# Substitutions in a nanobody directed at NADPH azoreductase

A glutamate on a helix of NADPH azoreductase, an enzyme from Pseudomonadota, offered both its carboxylate and its backbone to the nanobody (VHH) examined here. All structures and binding effects described below were calculated, and experiments would be needed to confirm them.

Target sequence: MTEITAAMLVGSLRTGSINQRLARAIARYAPDTLRFRWIEMQDMPFYNGDLEVDRPAAVRAFVAAMQEVEAACIVTPEYNRSIPALLKNAIDWGSKPAAENVWRDRVIAMTGASPGGIGTAVGQQHLRQILAIQSATVLPGETYISFKTPDMIAEDGEIADPEVRAFIAGFAARFAALALRMR

Starting nanobody: EVQLLESGGGLVQPGGSLRLSCAASGRTSSVRVMGWFRQAPGKGREFVATIYVYSGTAYYGDSVKGRFTISRDNSKNTAYLQMNSLRAEDTAVYYCAATKRPGDGLEDPDYYQYWGQGTQVTVSS

Structure prediction before any mutation:
């Protein structure tokens, strides 16, 4: 089989999030070989080493869901030139215990959207550093999305502009290709 | 390289129970899914059960659901298939299978990278 099941991890919870719309567009325009499962991060308490002996149910559910997918796609806003606390917390929990590290050797793609010209570029560099210590295999190349108009990507992920659509589809195709190559 | 070795097959009366074992050896740390398929004479391989090694989530074929239980012991790199309430139609060669690739499609034998030699289960009325 050539099908890849990947996690979709979105670092924004707010209503109308442009990063939620970007994630839906990636899934909409992905090649047929790539399917996504949305994995929620919001119910996990802040990482605390004292909780490792009896991990909260939401943490166990997150880890199990990650263990049931092959690859991951992270779509994140940039908060204070970094990644959101939500995403960092999920990375912290997913890294423990070391034997169950969900990031190690995993093919991971990242992207993000902002209204400004930065396109989450600074936050993505922080995320690359974070994932490097986890020994993740991160998709090379950088994909920064500037949300130049509020309707560039519709709520359901539809993109009217064929050049924007092709750019997003190209990202998904490169992600799928890397995941297949690393099998 | 991962090698799989089944054991526990045999002859059993209808209504009886049998436990199959599948021991994995070699580069077992990369194995994410272990499962069981069976093949009756003149038929293709039928999905029986599969388990995600680390999460413990299990899935079952409709014909065995409620009667068979798959489990694993990661300290021994071994998956088990507990077969209860056995019927004549459960007679088959049972194959252990494993893959490094979690995801959808685990009921398809083509999804699995490694296979055991098979063990015969015969339910004789």
């Amino acid at each position: 089989m050539t099908e890849i099941t990947a996690a979709m991890l979105v670092g924004s919870l707010r209503t109308g999030s442009i990063n939620q719309r970007l994630a839906r567009a990636i899934a909409r325009y992905a090649p047929d070989t790539l399917r996504f499962r949305w994995i929620e991060m919001q119910d996990m308490p802040f990482y605390n080493g004292d909780l490792e002996v009896d991990r909260p149910a939401a943490v166990r559910a997150f880890v199990a869901a990650m263990q049931e997918v092959e690859a991951a796609c992270i779509v994140t806003p940039e908060y204070n030139r970094s990644i959101p606390a939500l995403l960092k917390n999920a990375i912290d929990w997913g890294s423990k215990p070391a034997a169950e590290n969900v990031w190690r050797d995993r093919v991971i793609a990242m992207t993000g959207a902002s209204p400004g010209g930065i396109g989450t570029a600074v936050g993505q560099q922080h995320l690359r550093q974070i994932l490097a210590i986890q020994s993740a295999t991160v998709l090379p190349g950088e994909t920064y999305i500037s949300f130049k108009t509020p309707d560039m990507i519709a709520e359901d992920g539809e993109i009217a502009d064929p050049e924007v659509r092709a750019f997003i589809a190209g990202f998904a195709a490169r992600f799928a290709a890397l995941a297949l190559r690393m099998r | 390289e991962v090698q799989l070795l089944e054991s526990g097959g045999g002859l059993v009366q209808p209504g009886g129970s049998l436990r199959l074992s599948c021991a994995a050896s070699g580069r077992t740390s990369s194995v994410r899914v272990m499962g069981w398929f069976r093949q009756a004479p003149g038929k293709g391989r039928e999905f029986v059960a599969t388990i995600y090694v680390y999460s413990g989530t299990a899935y079952y074929g409709d014909s065995v659901k409620g009667r068979f239980t798959i489990s694993r012991d990661n300290s021994k790199n071994t998956a088990y298939l507990q077969m209860n309430s056995l019927r004549a139609e459960d007679t088959a060669v049972y194959y252990c299978a494993a893959t490094k690739r979690p995801g959808d499609g685990l009921e398809d034998p083509d999804y699995y990278q490694y296979w055991g030699q098979g063990t015969q289960v015969t339910v004789s009325s």

Residues are numbered sequentially along each chain, without an antibody numbering scheme. The glutamate was the target's E68, which lay beside helical A64 and Q67 and just before loop residues V69 and E70. The site also included T5 and R37 on strands, and M1 and R183 in loops. The nanobody approached it with two hypervariable loops, CDR2 and CDR3. Each mutant was built from and compared with the template, meaning the best design up to that point.

## G103N

In the binder's CDR3, G103 formed a main-chain hydrogen bond with the backbone of target E68. Replacing it with asparagine gave a large predicted loss, and the starting design remained the template. The mutant could not be placed reliably on the target. Such a close approach between backbones may have left no room for a side chain.

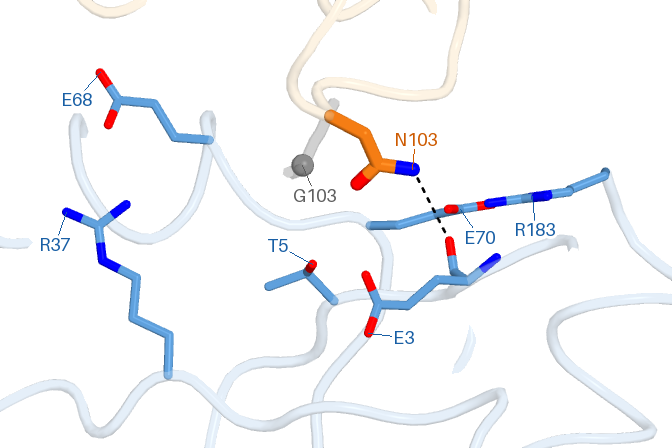
G103N near target E68, E70 and R37, with the old side chain in gray, the new one in orange and target residues in blue. Only one of the repeated predictions is pictured each time, with dashes for its possible hydrogen bonds; a bond that most other predictions lack is treated as absent in the text.

## Y52R

The binder's Y52, in CDR2, rested against target E68. With arginine in its place, the nanobody was predicted to bind far worse, and the substitution was discarded. No dependable arrangement of the complex emerged. Although arginine could in principle pair with the glutamate, it removed an aromatic surface and may have brought positive charge too near target R37.

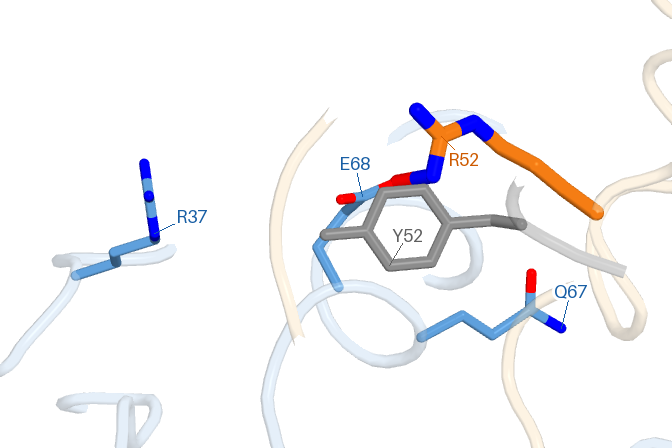
Y52R with target R37, Q67 and E68.

## S55P

S55 of CDR2 touched target A64 and hydrogen-bonded to E68, while its backbone bonded to target Q67. Proline here was predicted to be strongly deleterious and was not kept. The binding mode became uncertain, plausibly because proline has neither a hydroxyl nor a backbone NH and restricts the shape of a loop.

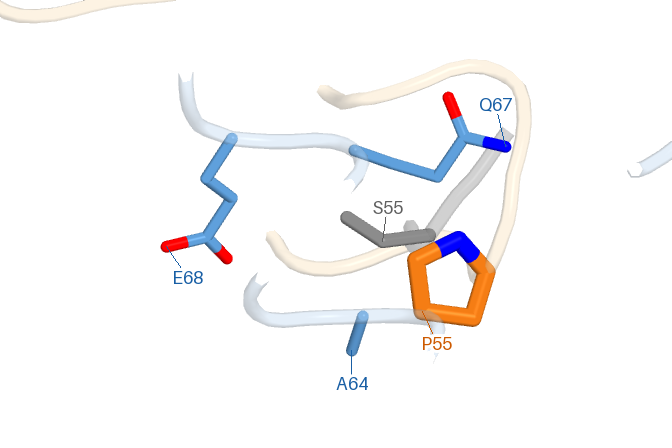
S55P beside target A64, Q67 and E68.

## D104Y

D104 of CDR3 made a salt bridge with target R37 and used its backbone to hydrogen-bond to target T5. The tyrosine mutant ranked far worse, leaving the template unchanged. Its position on the target was unresolved. A bulky neutral ring could not supply the charge pairing and may also have crowded the strands.

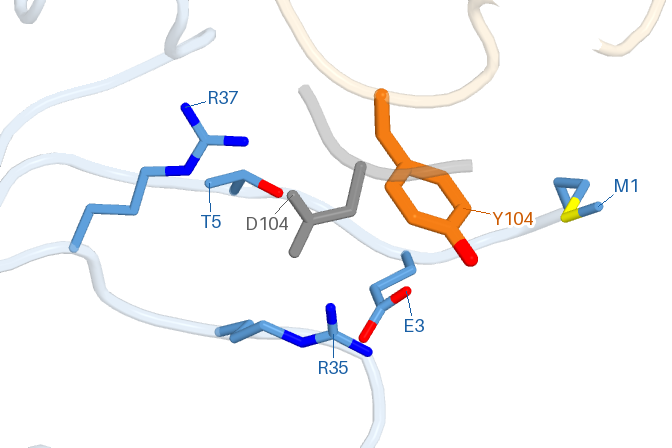
D104Y with target T5, R35 and R37 among the surrounding residues.

## Y54L

The ring of Y54, in CDR2, lay against target Q67. Substitution with leucine produced a large predicted gain, and this mutant became the template.

Leucine maintained the contact with Q67, and the binder's Y52 acquired a hydrogen bond to target R37. A smaller aliphatic side chain may have fitted the helix surface more comfortably and allowed its neighbors to settle, although the contacts alone did not account for the size of the gain.

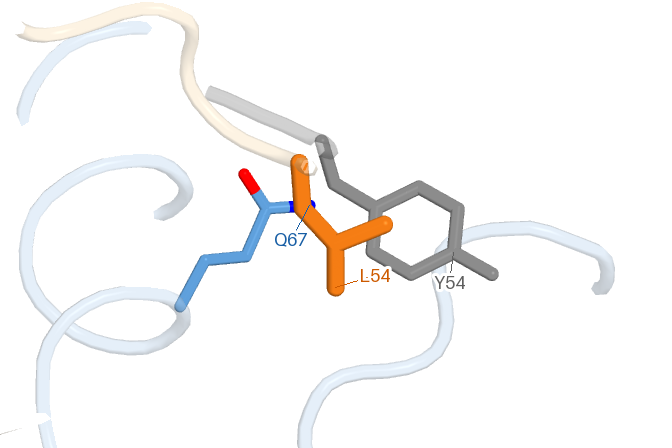
Y54L against target Q67.

## S55H/T57N

In the new template, S55 and T57 of CDR2 each touched and hydrogen-bonded to target E68, and S55 also met target A64. Changing them to histidine and asparagine gave what was expected to be a weaker binder, so the Y54L template stood.

Both new residues still bonded to E68, as now did the binder's Y59, and H55 extended its contact to target Q67. However, N57 lacked the threonine's close packing, and the bond from binder Y52 to target R37 disappeared. Further hydrogen bonding to the glutamate apparently could not offset an altered fit, but neither substitution could be blamed individually.

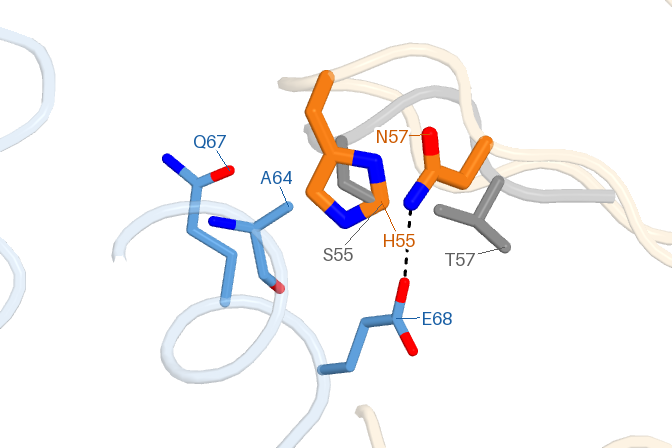
S55H/T57N with target A64, Q67 and E68.

## D104E

Glutamate lengthened the binder's D104 by a methylene group at the position that paired with target R37 and bonded to T5. Despite the conserved charge, the predicted loss was large, and aspartate was retained.

E104 preserved both interactions and also leaned against T5, while binder Y52 lost its bond to R37. The longer side chain may have displaced the arginine or strained CDR3. The presence of a salt bridge was thus a poor guide unless its geometry was also considered.

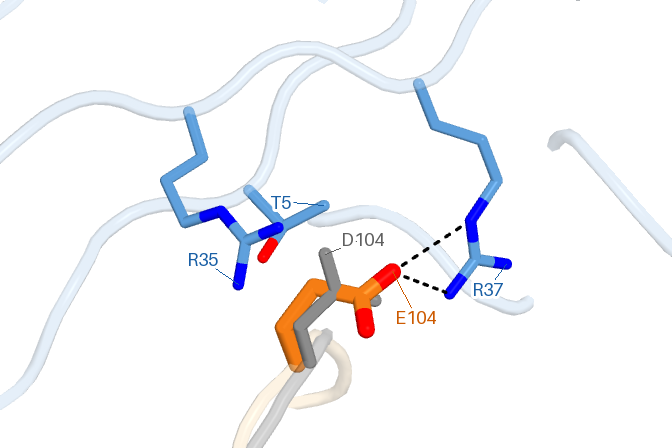
D104E with target T5, R35 and R37.

## D104W

Tryptophan was next substituted for D104, the binder's charged partner for target R37. This mutant was predicted to bind much worse and was set aside. No well-defined complex was obtained. As with tyrosine, the likely cause was added bulk combined with the loss of negative charge.

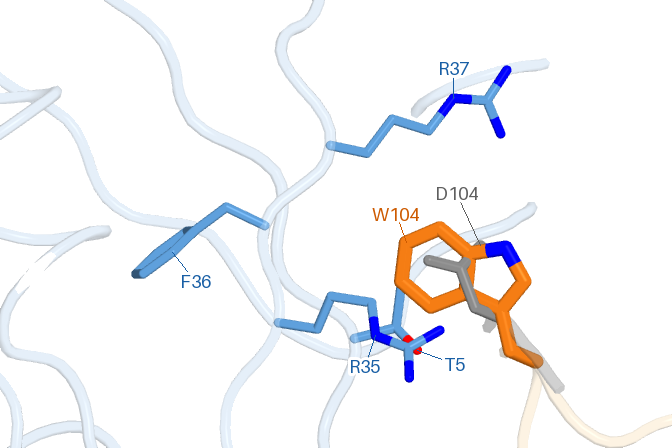
D104W near target T5, R35, F36 and R37.

## Y52F/D104G

Both binder residues addressed target R37 in the template: Y52, which also lay against E68, through a hydrogen bond, and D104 through its salt bridge. The double mutant ranked far worse and was dropped. Its docking could not be established. Removing the hydroxyl and the carboxylate together probably deprived R37 of its polar partners, though their separate contributions remained unknown.

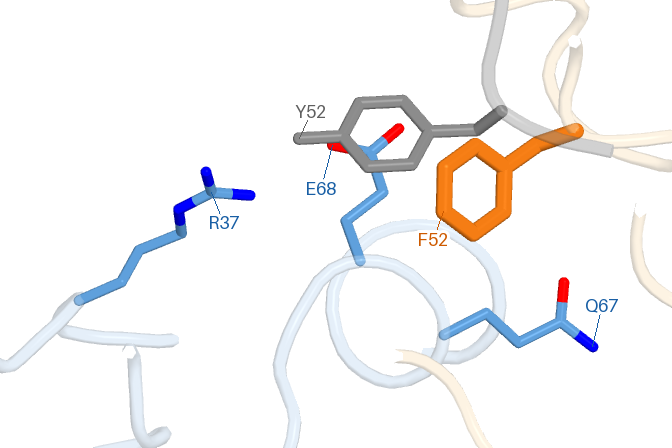
The Y52F substitution with target R37, Q67 and E68.

## S55D/R101Y

S55 hydrogen-bonded to target E68, whereas R101 of CDR3 lay against target R183, close to a like charge. Introducing aspartate and tyrosine, respectively, was predicted to be highly deleterious, and neither was adopted. The model offered no trustworthy orientation. D55 might have repelled E68, or Y101 might have fitted poorly; the paired substitutions could not distinguish these possibilities.

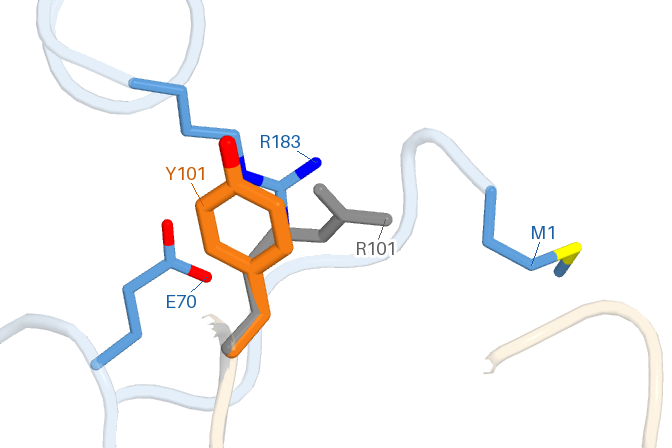
R101Y laid onto the earlier design's pose, with target M1, E70 and R183.

## L54G

Glycine removed the side chain with which the binder's L54 contacted target Q67. A large predicted loss followed, so leucine stayed. The nanobody no longer had a clear seat on the target. The advantage of leucine over tyrosine was therefore unlikely to reflect smallness alone: some packing surface, or some restraint on the loop, seemed necessary.

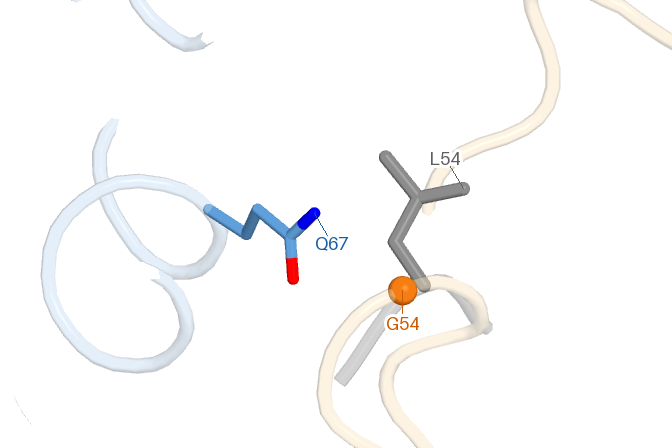
L54G beside target Q67.

## G103V

Valine placed a branched side chain at binder G103, where the main chain bonded to that of target E68. The mutant was expected to be a far weaker binder and was rejected. Its placement was doubtful, like that of G103N. Since polar and nonpolar replacements fared alike, limited space or a need for glycine's backbone freedom seemed the likeliest explanation.

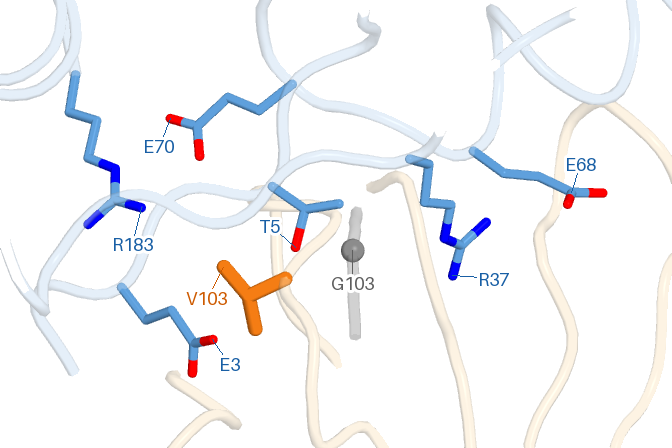
G103V laid onto the earlier design's pose, with nearby target residues including R37, E68 and E70.

## Y52W/L54G

This mutant enlarged binder Y52, which contacted target R37 and E68, and truncated L54, which contacted target Q67. It ranked far below the template and was not carried forward. No convincing binding mode was found. L54G had already behaved this way alone, so little could be inferred about tryptophan except that it did not rescue the glycine.

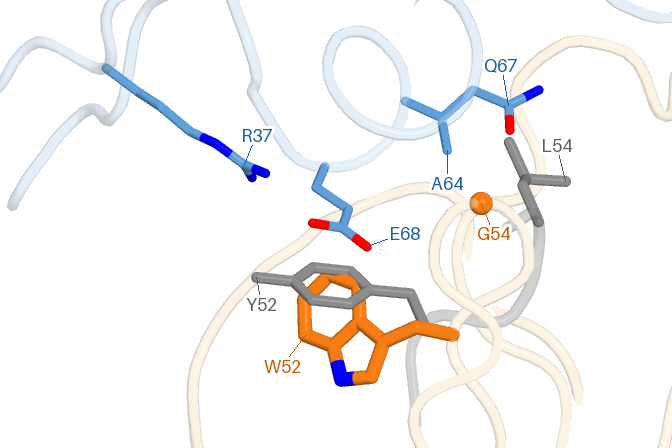
Y52W/L54G with target R37, A64, Q67 and E68.

## G103D

Aspartate was introduced at binder G103, the backbone partner of target E68. The substitution was predicted to be severely deleterious, and glycine was kept. Again the complex was poorly defined. Repulsion from the target's nearby glutamates may have contributed, but the similar results with neutral side chains pointed to a steric or conformational cause.

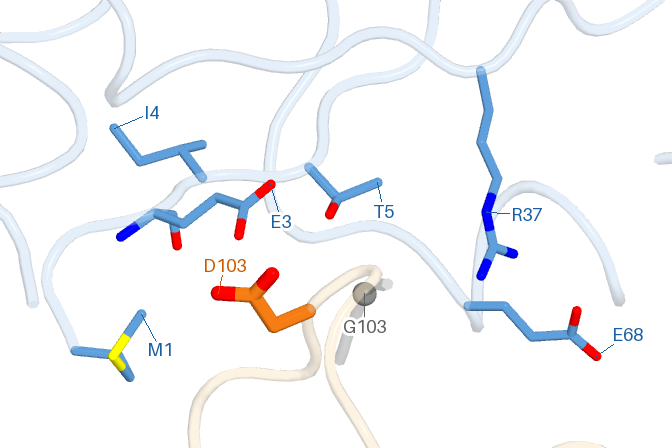
G103D laid onto the earlier design's pose, with target E3, T5, R37 and E68 among the residues drawn.

## L54P

Proline replaced the binder's L54 opposite target Q67. The nanobody was predicted to bind worse, though the loss was smaller than with glycine, and the template did not change.

P54 still touched Q67, but binder Y52 lost its bond to target R37, and binder S55 no longer nestled against target E68. Proline probably supplied some of the packing surface while bending CDR2 away from its preferred shape.

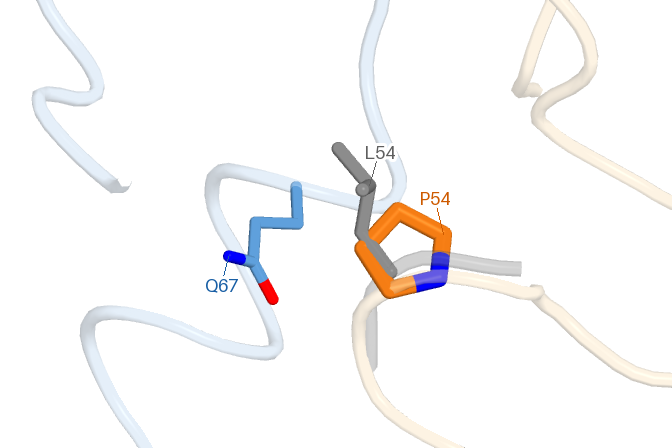
L54P against target Q67.

## T57H/Y111H

T57 of CDR2 touched and hydrogen-bonded to target E68. Y111 of CDR3 lay against target M1 and E3 and hydrogen-bonded to the latter. Histidine at both positions gave a predicted gain, and the double mutant became the template.

H57 retained both kinds of interaction with E68, whereas H111 made no persistent contact with the target. The bond between binder Y52 and target R37 was also lost, suggesting that it was dispensable. The imidazole at 57 may have suited the carboxylate better, but the contacts did not explain the gain, and neither substitution was tested alone.

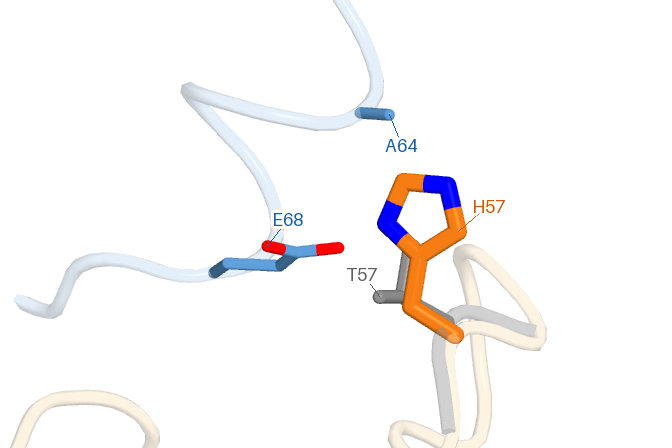
The T57H substitution with target A64 and E68.

## R101I

The binder's R101 still lay against target R183, bringing positive charges together. The isoleucine mutant was predicted to bind better and replaced the template.

I101 contacted both R183 and E70 of the target, and the adjacent binder residue P102 gained contact with E70. Isoleucine probably relieved the repulsion while covering the aliphatic portions of these charged side chains. The earlier R101Y had also removed the charge, but it was bulkier and was accompanied by S55D.

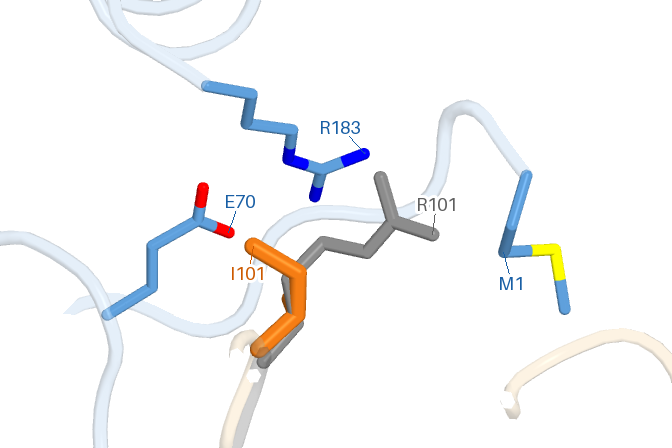
R101I with target M1, E70 and R183.

## The resulting design

The best design overall, Y54L/T57H/R101I/Y111H, was expected to be a far stronger binder than the starting nanobody, and its interface was modelled with confidence.

Final sequence: EVQLLESGGGLVQPGGSLRLSCAASGRTSSVRVMGWFRQAPGKGREFVATIYVLSGHAYYGDSVKGRFTISRDNSKNTAYLQMNSLRAEDTAVYYCAATKIPGDGLEDPDHYQYWGQGTQVTVSS

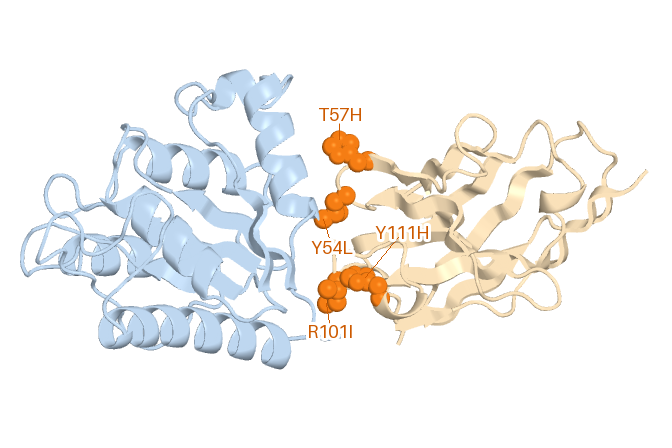
The whole final complex, with the target in pale blue, the binder in pale orange and side chains that differ from the start as orange spheres.

## What the predictions favored at this site

The interface centered on target E68. Binder Y52 rested against it, S55 and H57 hydrogen-bonded to it, P102 covered it along with V69 and E70, and G103 paired with its backbone. The predictions favored keeping glycine at 103, where every replacement tried was strongly deleterious. They also favored a short acidic side chain at binder position 104, facing target R37: neither aromatic rings nor the longer glutamate served in place of aspartate.

Medium-sized aliphatic residues were preferred on either side, with leucine at binder position 54 against target Q67 and isoleucine at 101 against target E70 and R183. Tyrosine at 52 and serine at 55 were best left in place, although several alternatives were examined only in pairs. Histidine at 57 was supported only together with H111, which lacked a lasting target contact.

The predictions argued against proline at binder positions 54 and 55, glycine at 54, and arginine at 52 or 101. They also gave little reason to pursue hydrogen bonds for their own sake, since a closer match of size and charge appeared to matter more.